The target was the methylated-DNA-[protein]-cysteine S-methyltransferase DNA binding domain-containing protein from Terasakiispira papahanaumokuakeensis, modelled with this sequence: MSPGLARLVEVLALLPPGRLMTYGELARQAALGSPRMSARLLGQLPDRERLPWWRIVNAQRRISEHGAQDEQHQRLAEEGLLPDTRGRYPISAFWP

The starting design was a 69-residue minibinder: MSEEEELVEEVREAESREDLYEIARKYYRRKKAQGEKVTWVEPMKEVIELYKELEGVFGFFGEEEEEEE

Backbone model:
């Protein structure tokens, strides 16, 4: 496992249920060079069932178009998170 | 009361993993406001280690606390 992926996994493991991060914040917390790097590494996670990739949204506080958008929406809804009519998640849910 | 004494008391009073998260979040934000270069994970690890340390202190002289993971 690369050092960058290991740091990202550690950040995800401590992101609480019902809380969100942007790709940019994930990159900052995992000491990655960019939001695109965090998105790339999210596609390489060793345990997608347990590591909360679904808690990561874009800078507009919306789910990105990545192919699993419906699953992400459903998992967030199961944690009590619903977007507004413009697809944006509440600012109050963002962590840290 | 010192910042360290405050942290010890808050962790001692925590009843759940969520309480520990909120304690760590508070200290993370305080450090950030003071201009420190920290990540969220750092205060959370400190809170977890403090919790484990306090549990060991009470094990010899008192009742075992219920652990949350």
């Amino acid at each position: 496992m690369s050092p960058g992926l290991a740091r990202l996994v550690e950040v995800l493991a401590l992101l609480p249920p019902g809380r969100l991060m942007t790709y940019g914040e994930l990159a900052r917390q995992a000491a990655l060079g960019s939001p695109r790097m965090s998105a790339r590494l999210l596609g390489q996670l060793p345990d997608r069932e347990r590591l909360p990739w679904w808690r990561i949204v874009n800078a507009q506080r919306r789910i990105s178009e990545h192919g699993a958008q419906d699953e992400q929406h459903q998992r967030l809804a199961e944690e009590g998170l619903l977007p507004d009519t413009r697809g944006r998640y509440p600012i109050s849910a963002f962590w840290p | 009361m010192s910042e360290e004494e405050e942290l010890v008391e808050e962790v001692r009073e925590a009843e759940s993993r969520e309480d520990l998260y909120e304690i760590a979040r508070k200290y993370y934000r305080r450090k950030k406001a003071q201009g420190e270069k920290v990540t969220w994970v750092e205060p959370m690890k400190e809170v977890i280690e403090l919790y484990k340390e306090l549990e060991g202190v009470f094990g010899f002289f008192g009742e075992e606390e219920e652990e949350e993971e």

The site on the target combined helical residues (E10, V11, A13, L14 and Q29) with loop residues (P16, R19 and the closing F94, W95 and P96). The binder faced it mainly with its second and third helices. Nothing was measured at the bench: all structures and effects on binding described here were computed. Each mutant was made from the template, meaning the best design up to that point, and compared with it.

R25→T, in the binder's second helix, came out far behind in the prediction. The arginine had packed against target W95 and hydrogen-bonded to the backbone of F94 and P96, despite lying near the like charge of target R19. The mutant could not be placed on the target with confidence. Threonine was probably too short to reach those backbone groups, and its branched side chain is also less suited to a helix.

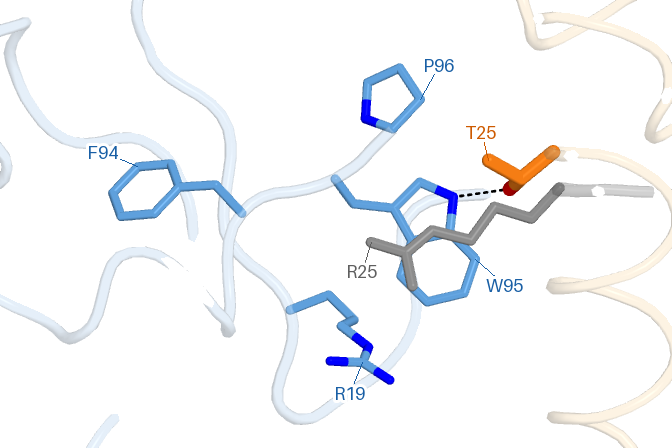
R25→T beside target R19, F94, W95 and P96, with the old side chain in gray, the new one in orange and target residues in blue. Each close-up shows one of several predicted models, with close polar atoms joined by dashes; some don't hold up in repeat predictions, and the text doesn't count them.

K45→N, in the third helix, came out about level with the template, which stayed as it was. The lysine had lain against target E10 and formed a salt bridge with it, whereas asparagine made a hydrogen bond to the same glutamate. A neutral polar partner seemed to serve about as well as a charged one.

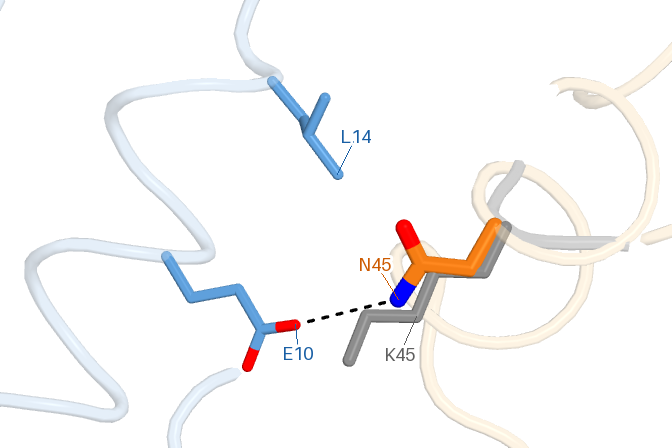
K45→N with target E10 and L14.

With R25→K, the design fell behind in the prediction. Lysine kept the charge and much of the length, yet gave no reliable binding pose. Charge alone was evidently not enough. Arginine's flat guanidinium group can donate hydrogen bonds in several directions and lie against an aromatic ring, which plausibly suited the target's F94–P96 backbone and W95 better than a single amino group did.

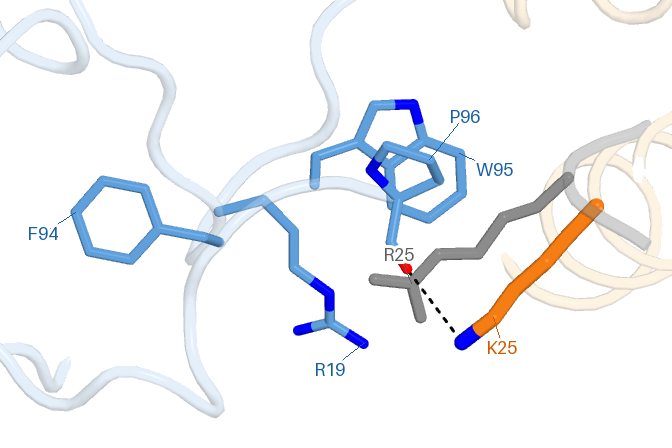
R25→K with target R19, F94, W95 and P96.

V41→W left the mutant far behind in the prediction. The valine, early in the third helix, had nestled against target E10, V11 and L14, and with tryptophan there the arrangement of the complex became uncertain. The likely reading was that this spot had room for a small hydrophobic group but not a bulky double ring.

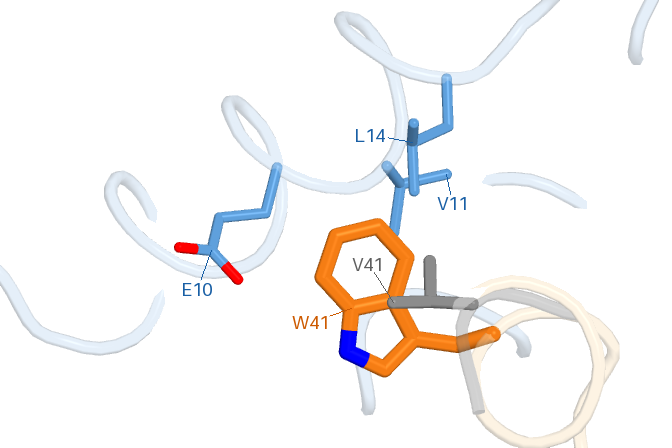
V41→W with target E10, V11 and L14.

Y28→F, in the second helix, came out behind in the prediction. The phenylalanine still rested on target P96 but, lacking the hydroxyl, lost the hydrogen bond to target Q29. Other contacts shifted too. Binder Y21 left W95 and picked up P17, R25 lost its bond to the F94 backbone, and W40 lost its backbone bond to Q29 while gaining contact with V11. Binder T39 formed a new hydrogen bond to Q29. The hydroxyl may therefore have helped hold the wider interface in register.

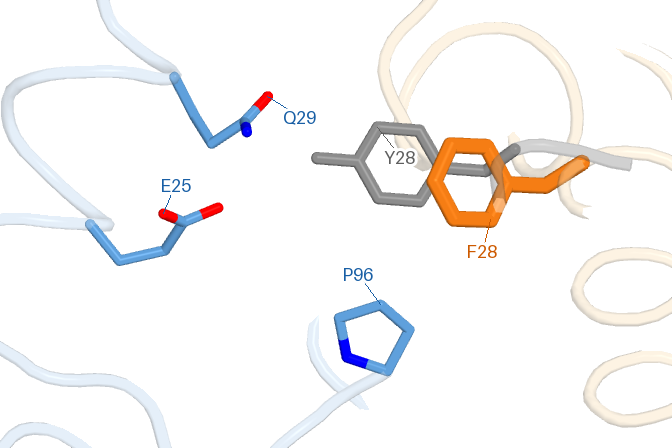
Y28→F with target E25, Q29 and P96.

For K45→Y, the prediction was essentially a tie, and the template kept its lysine. Tyrosine both packed on target E10 and hydrogen-bonded to it, in place of the salt bridge. Together with asparagine, this suggested that the position accepted quite different shapes that could donate a hydrogen bond to the glutamate.

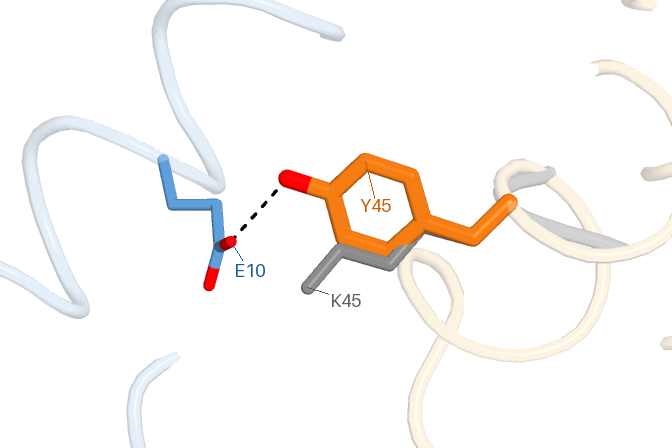
K45→Y with target E10.

Y28→M came out well behind in the prediction, by a wide margin. Methionine offered neither the tyrosine's ring against target P96 nor its hydroxyl for Q29, and no convincing pose emerged. Since phenylalanine had cost less, the ring and the hydroxyl each appeared to contribute.

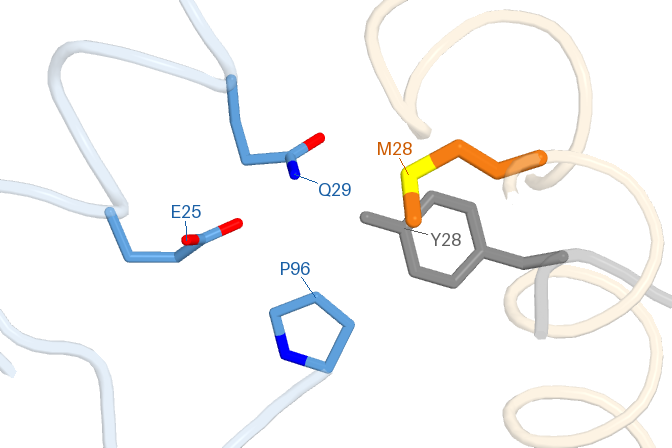
Y28→M with target E25, Q29 and P96.

Y21→L, also in the second helix, put the design behind in the prediction. The tyrosine had packed against both P16 and W95 of the target, while the leucine mutant had no dependable placement. Aromatic rings pack well on proline and tryptophan, and a shorter aliphatic side chain may have been unable to span the two.

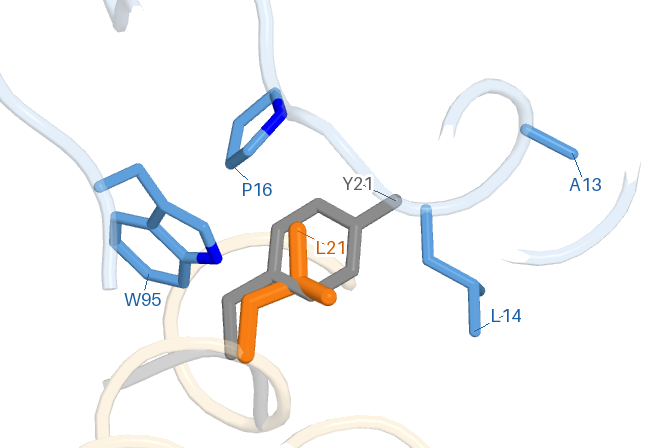
Y21→L with target A13, L14, P16 and W95.

Y51→V came out ahead in the prediction and became the template. Neither the tyrosine nor the valine at this third-helix position made lasting contact with the target, so the contacts did not explain the gain. An effect on the binder's own packing was one possibility.

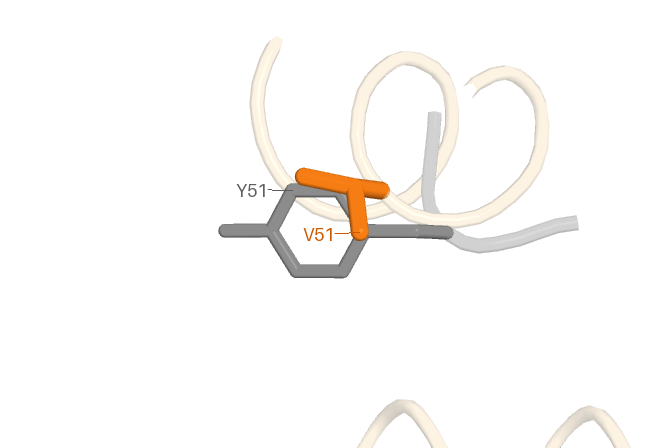
Y51→V, with no target residue near enough to be drawn.

R25→Q, made on that new template, landed far behind in the prediction. Glutamine kept the packing on target W95 and the hydrogen bond to the P96 backbone, but not the one to F94. Nearby, binder E22 lost both its salt bridge to target R19 and its contact with W95. Removing the like charge beside R19 thus brought no net benefit. All three replacements pointed to arginine's combination of reach and multiple donors as what this position needed.

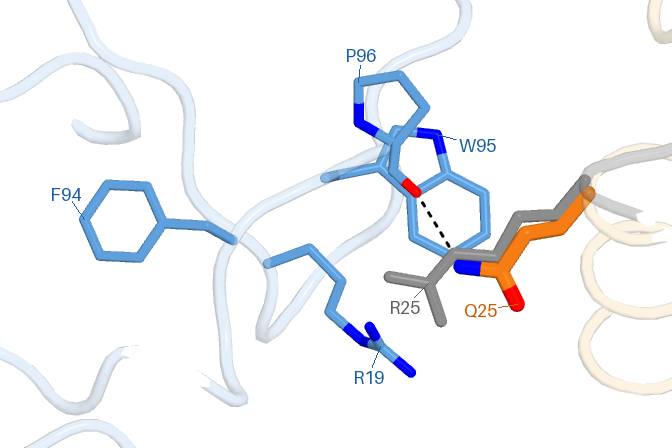
R25→Q with target R19, F94, W95 and P96.

E68→P came out neither ahead nor behind in the prediction and was not carried forward. The position lay in the binder's acidic tail, where neither residue engaged the target steadily, consistent with a stretch that had little to do with the interface.

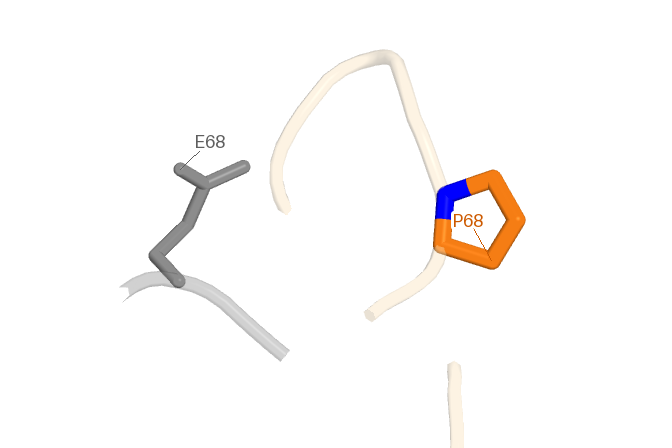
E68→P, with the old binder laid onto the new pose and no target residue close enough to show.

With I48→Y, the mutant dropped far behind in the prediction. The isoleucine, in the third helix, had only grazed target L14, and the tyrosine found no persistent contact at all. So small a change at the interface hardly accounted for the size of the loss. The larger ring may instead have disturbed how the helix sat.

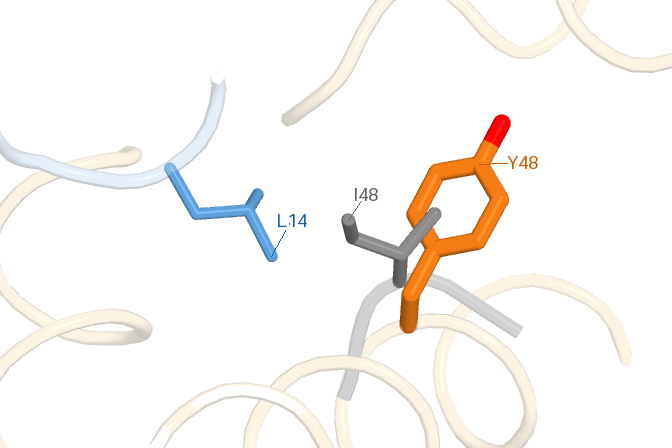
I48→Y with target L14.

P43→V moved ahead in the prediction and joined Y51→V in the template. Neither residue at this third-helix position held a contact with the target. However, binder W40 gained a hydrogen bond to the backbone of target L14, while K45 stopped packing on E10 and kept its salt bridge. Proline lacks a backbone NH and constrains a helix, so replacing it may have let the start of this one settle with W40 better placed.

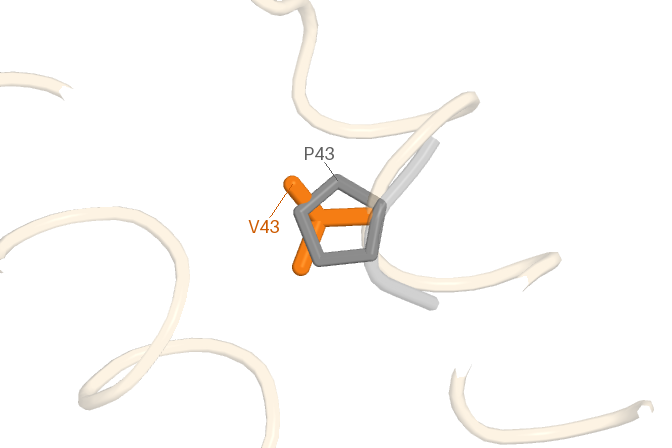
P43→V, with no target residue within drawing range.

W40→Y came out behind in the prediction. The tryptophan, at the start of the third helix, had packed on target W95 and P96, hydrogen-bonded to the L14 backbone, and used its own backbone to bond to Q29. Tyrosine kept all of these, adding packing on L14 and a hydrogen bond to W95. Binder V41 also gained a backbone bond to Q29, but Y28 lost its hydrogen bond to that residue. Extra contacts did not make a better design here, perhaps because the Y28 bond mattered more or the broader indole filled the space better.

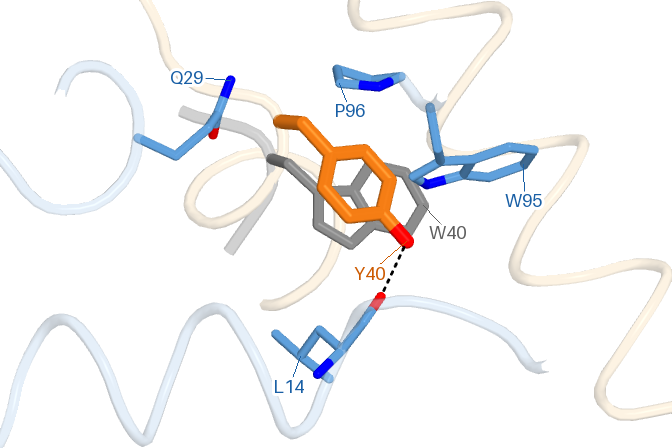
W40→Y with target L14, Q29, W95 and P96.

The prediction for M44→I placed it behind the template. Both side chains packed on target L14 from the third helix, so the contacts gave no clear reason. Flexible, unbranched methionine may have moulded itself to the leucine more closely than isoleucine could.

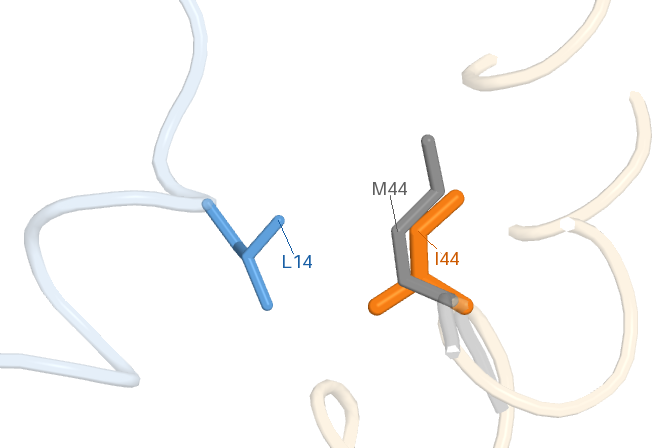
M44→I with target L14.

R29→H, in the binder's second helix, came out roughly even in the prediction, and the arginine stayed. Histidine preserved the hydrogen bond to the backbone of target P96, suggesting that a smaller polar residue could do this job.

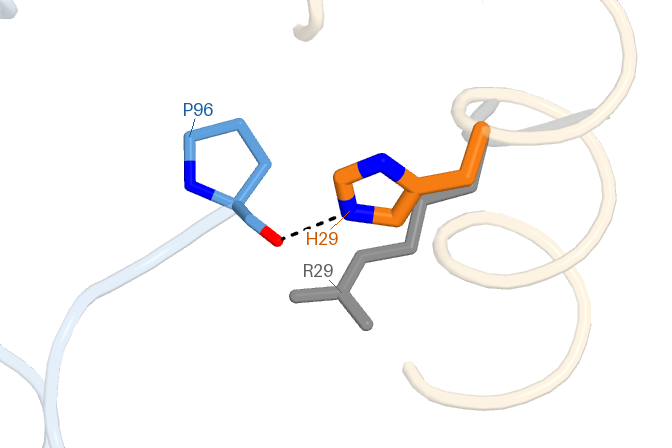
R29→H with target P96.

R29→Y came out far behind in the prediction. Tyrosine also bonded to the backbone of target P96 and even packed against that residue, but binder E22 lost its contact with W95. Keeping the hydrogen bond was therefore not sufficient. The larger, less polar ring may have nudged the helix out of position, though the contacts explained the loss only in part.

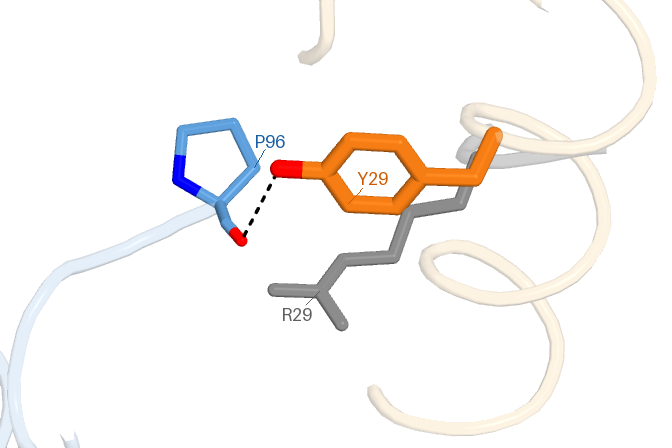
R29→Y with target P96.

The best design overall carried Y51→V and P43→V. It came out far ahead of the starting design in the prediction, with a confidently modelled interface, although neither edited residue made steady contact with the target. Its sequence was: MSEEEELVEEVREAESREDLYEIARKYYRRKKAQGEKVTWVEVMKEVIELVKELEGVFGFFGEEEEEEE

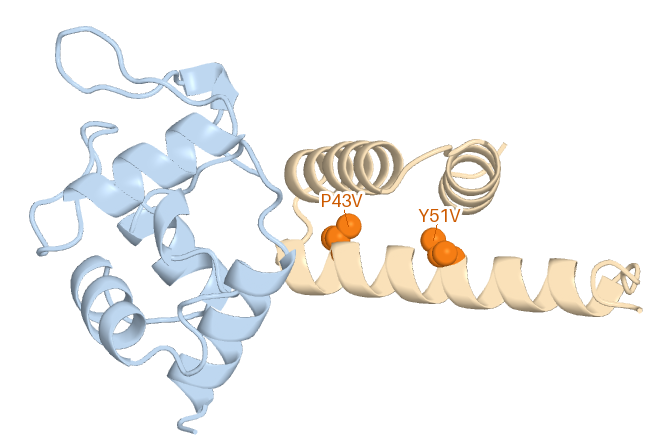
The whole final complex, with the target in pale blue, the binder in pale orange and the side chains that differ from the start as orange spheres.

The predictions favored a binder that gathered around target W95 and P96 while covering the patch at L14. On the second helix, that meant tyrosine at 21 to span P16 and W95, arginine at 25 to reach the F94 and P96 backbone, and tyrosine at 28 to offer a ring to P96 and a hydroxyl to Q29. Binder E22 paired with target R19, though it was never itself edited. On the third helix, they favored tryptophan at 40 against W95 and P96, a small hydrophobic valine at 41, and flexible methionine at 44 against L14.

There was more latitude at binder position 45, where lysine, asparagine and tyrosine all served as partners for target E10, and some at 29, where arginine or histidine could bond to the P96 backbone. The predictions argued against replacing R25, trading away the aromatic rings at 21 and 28, shrinking W40, putting isoleucine at 44, or introducing large aromatics at 29, 41 or 48. What they rewarded was keeping the contacting side chains intact and placing valine at 43 and 51, in the helix that presented several of them to the target.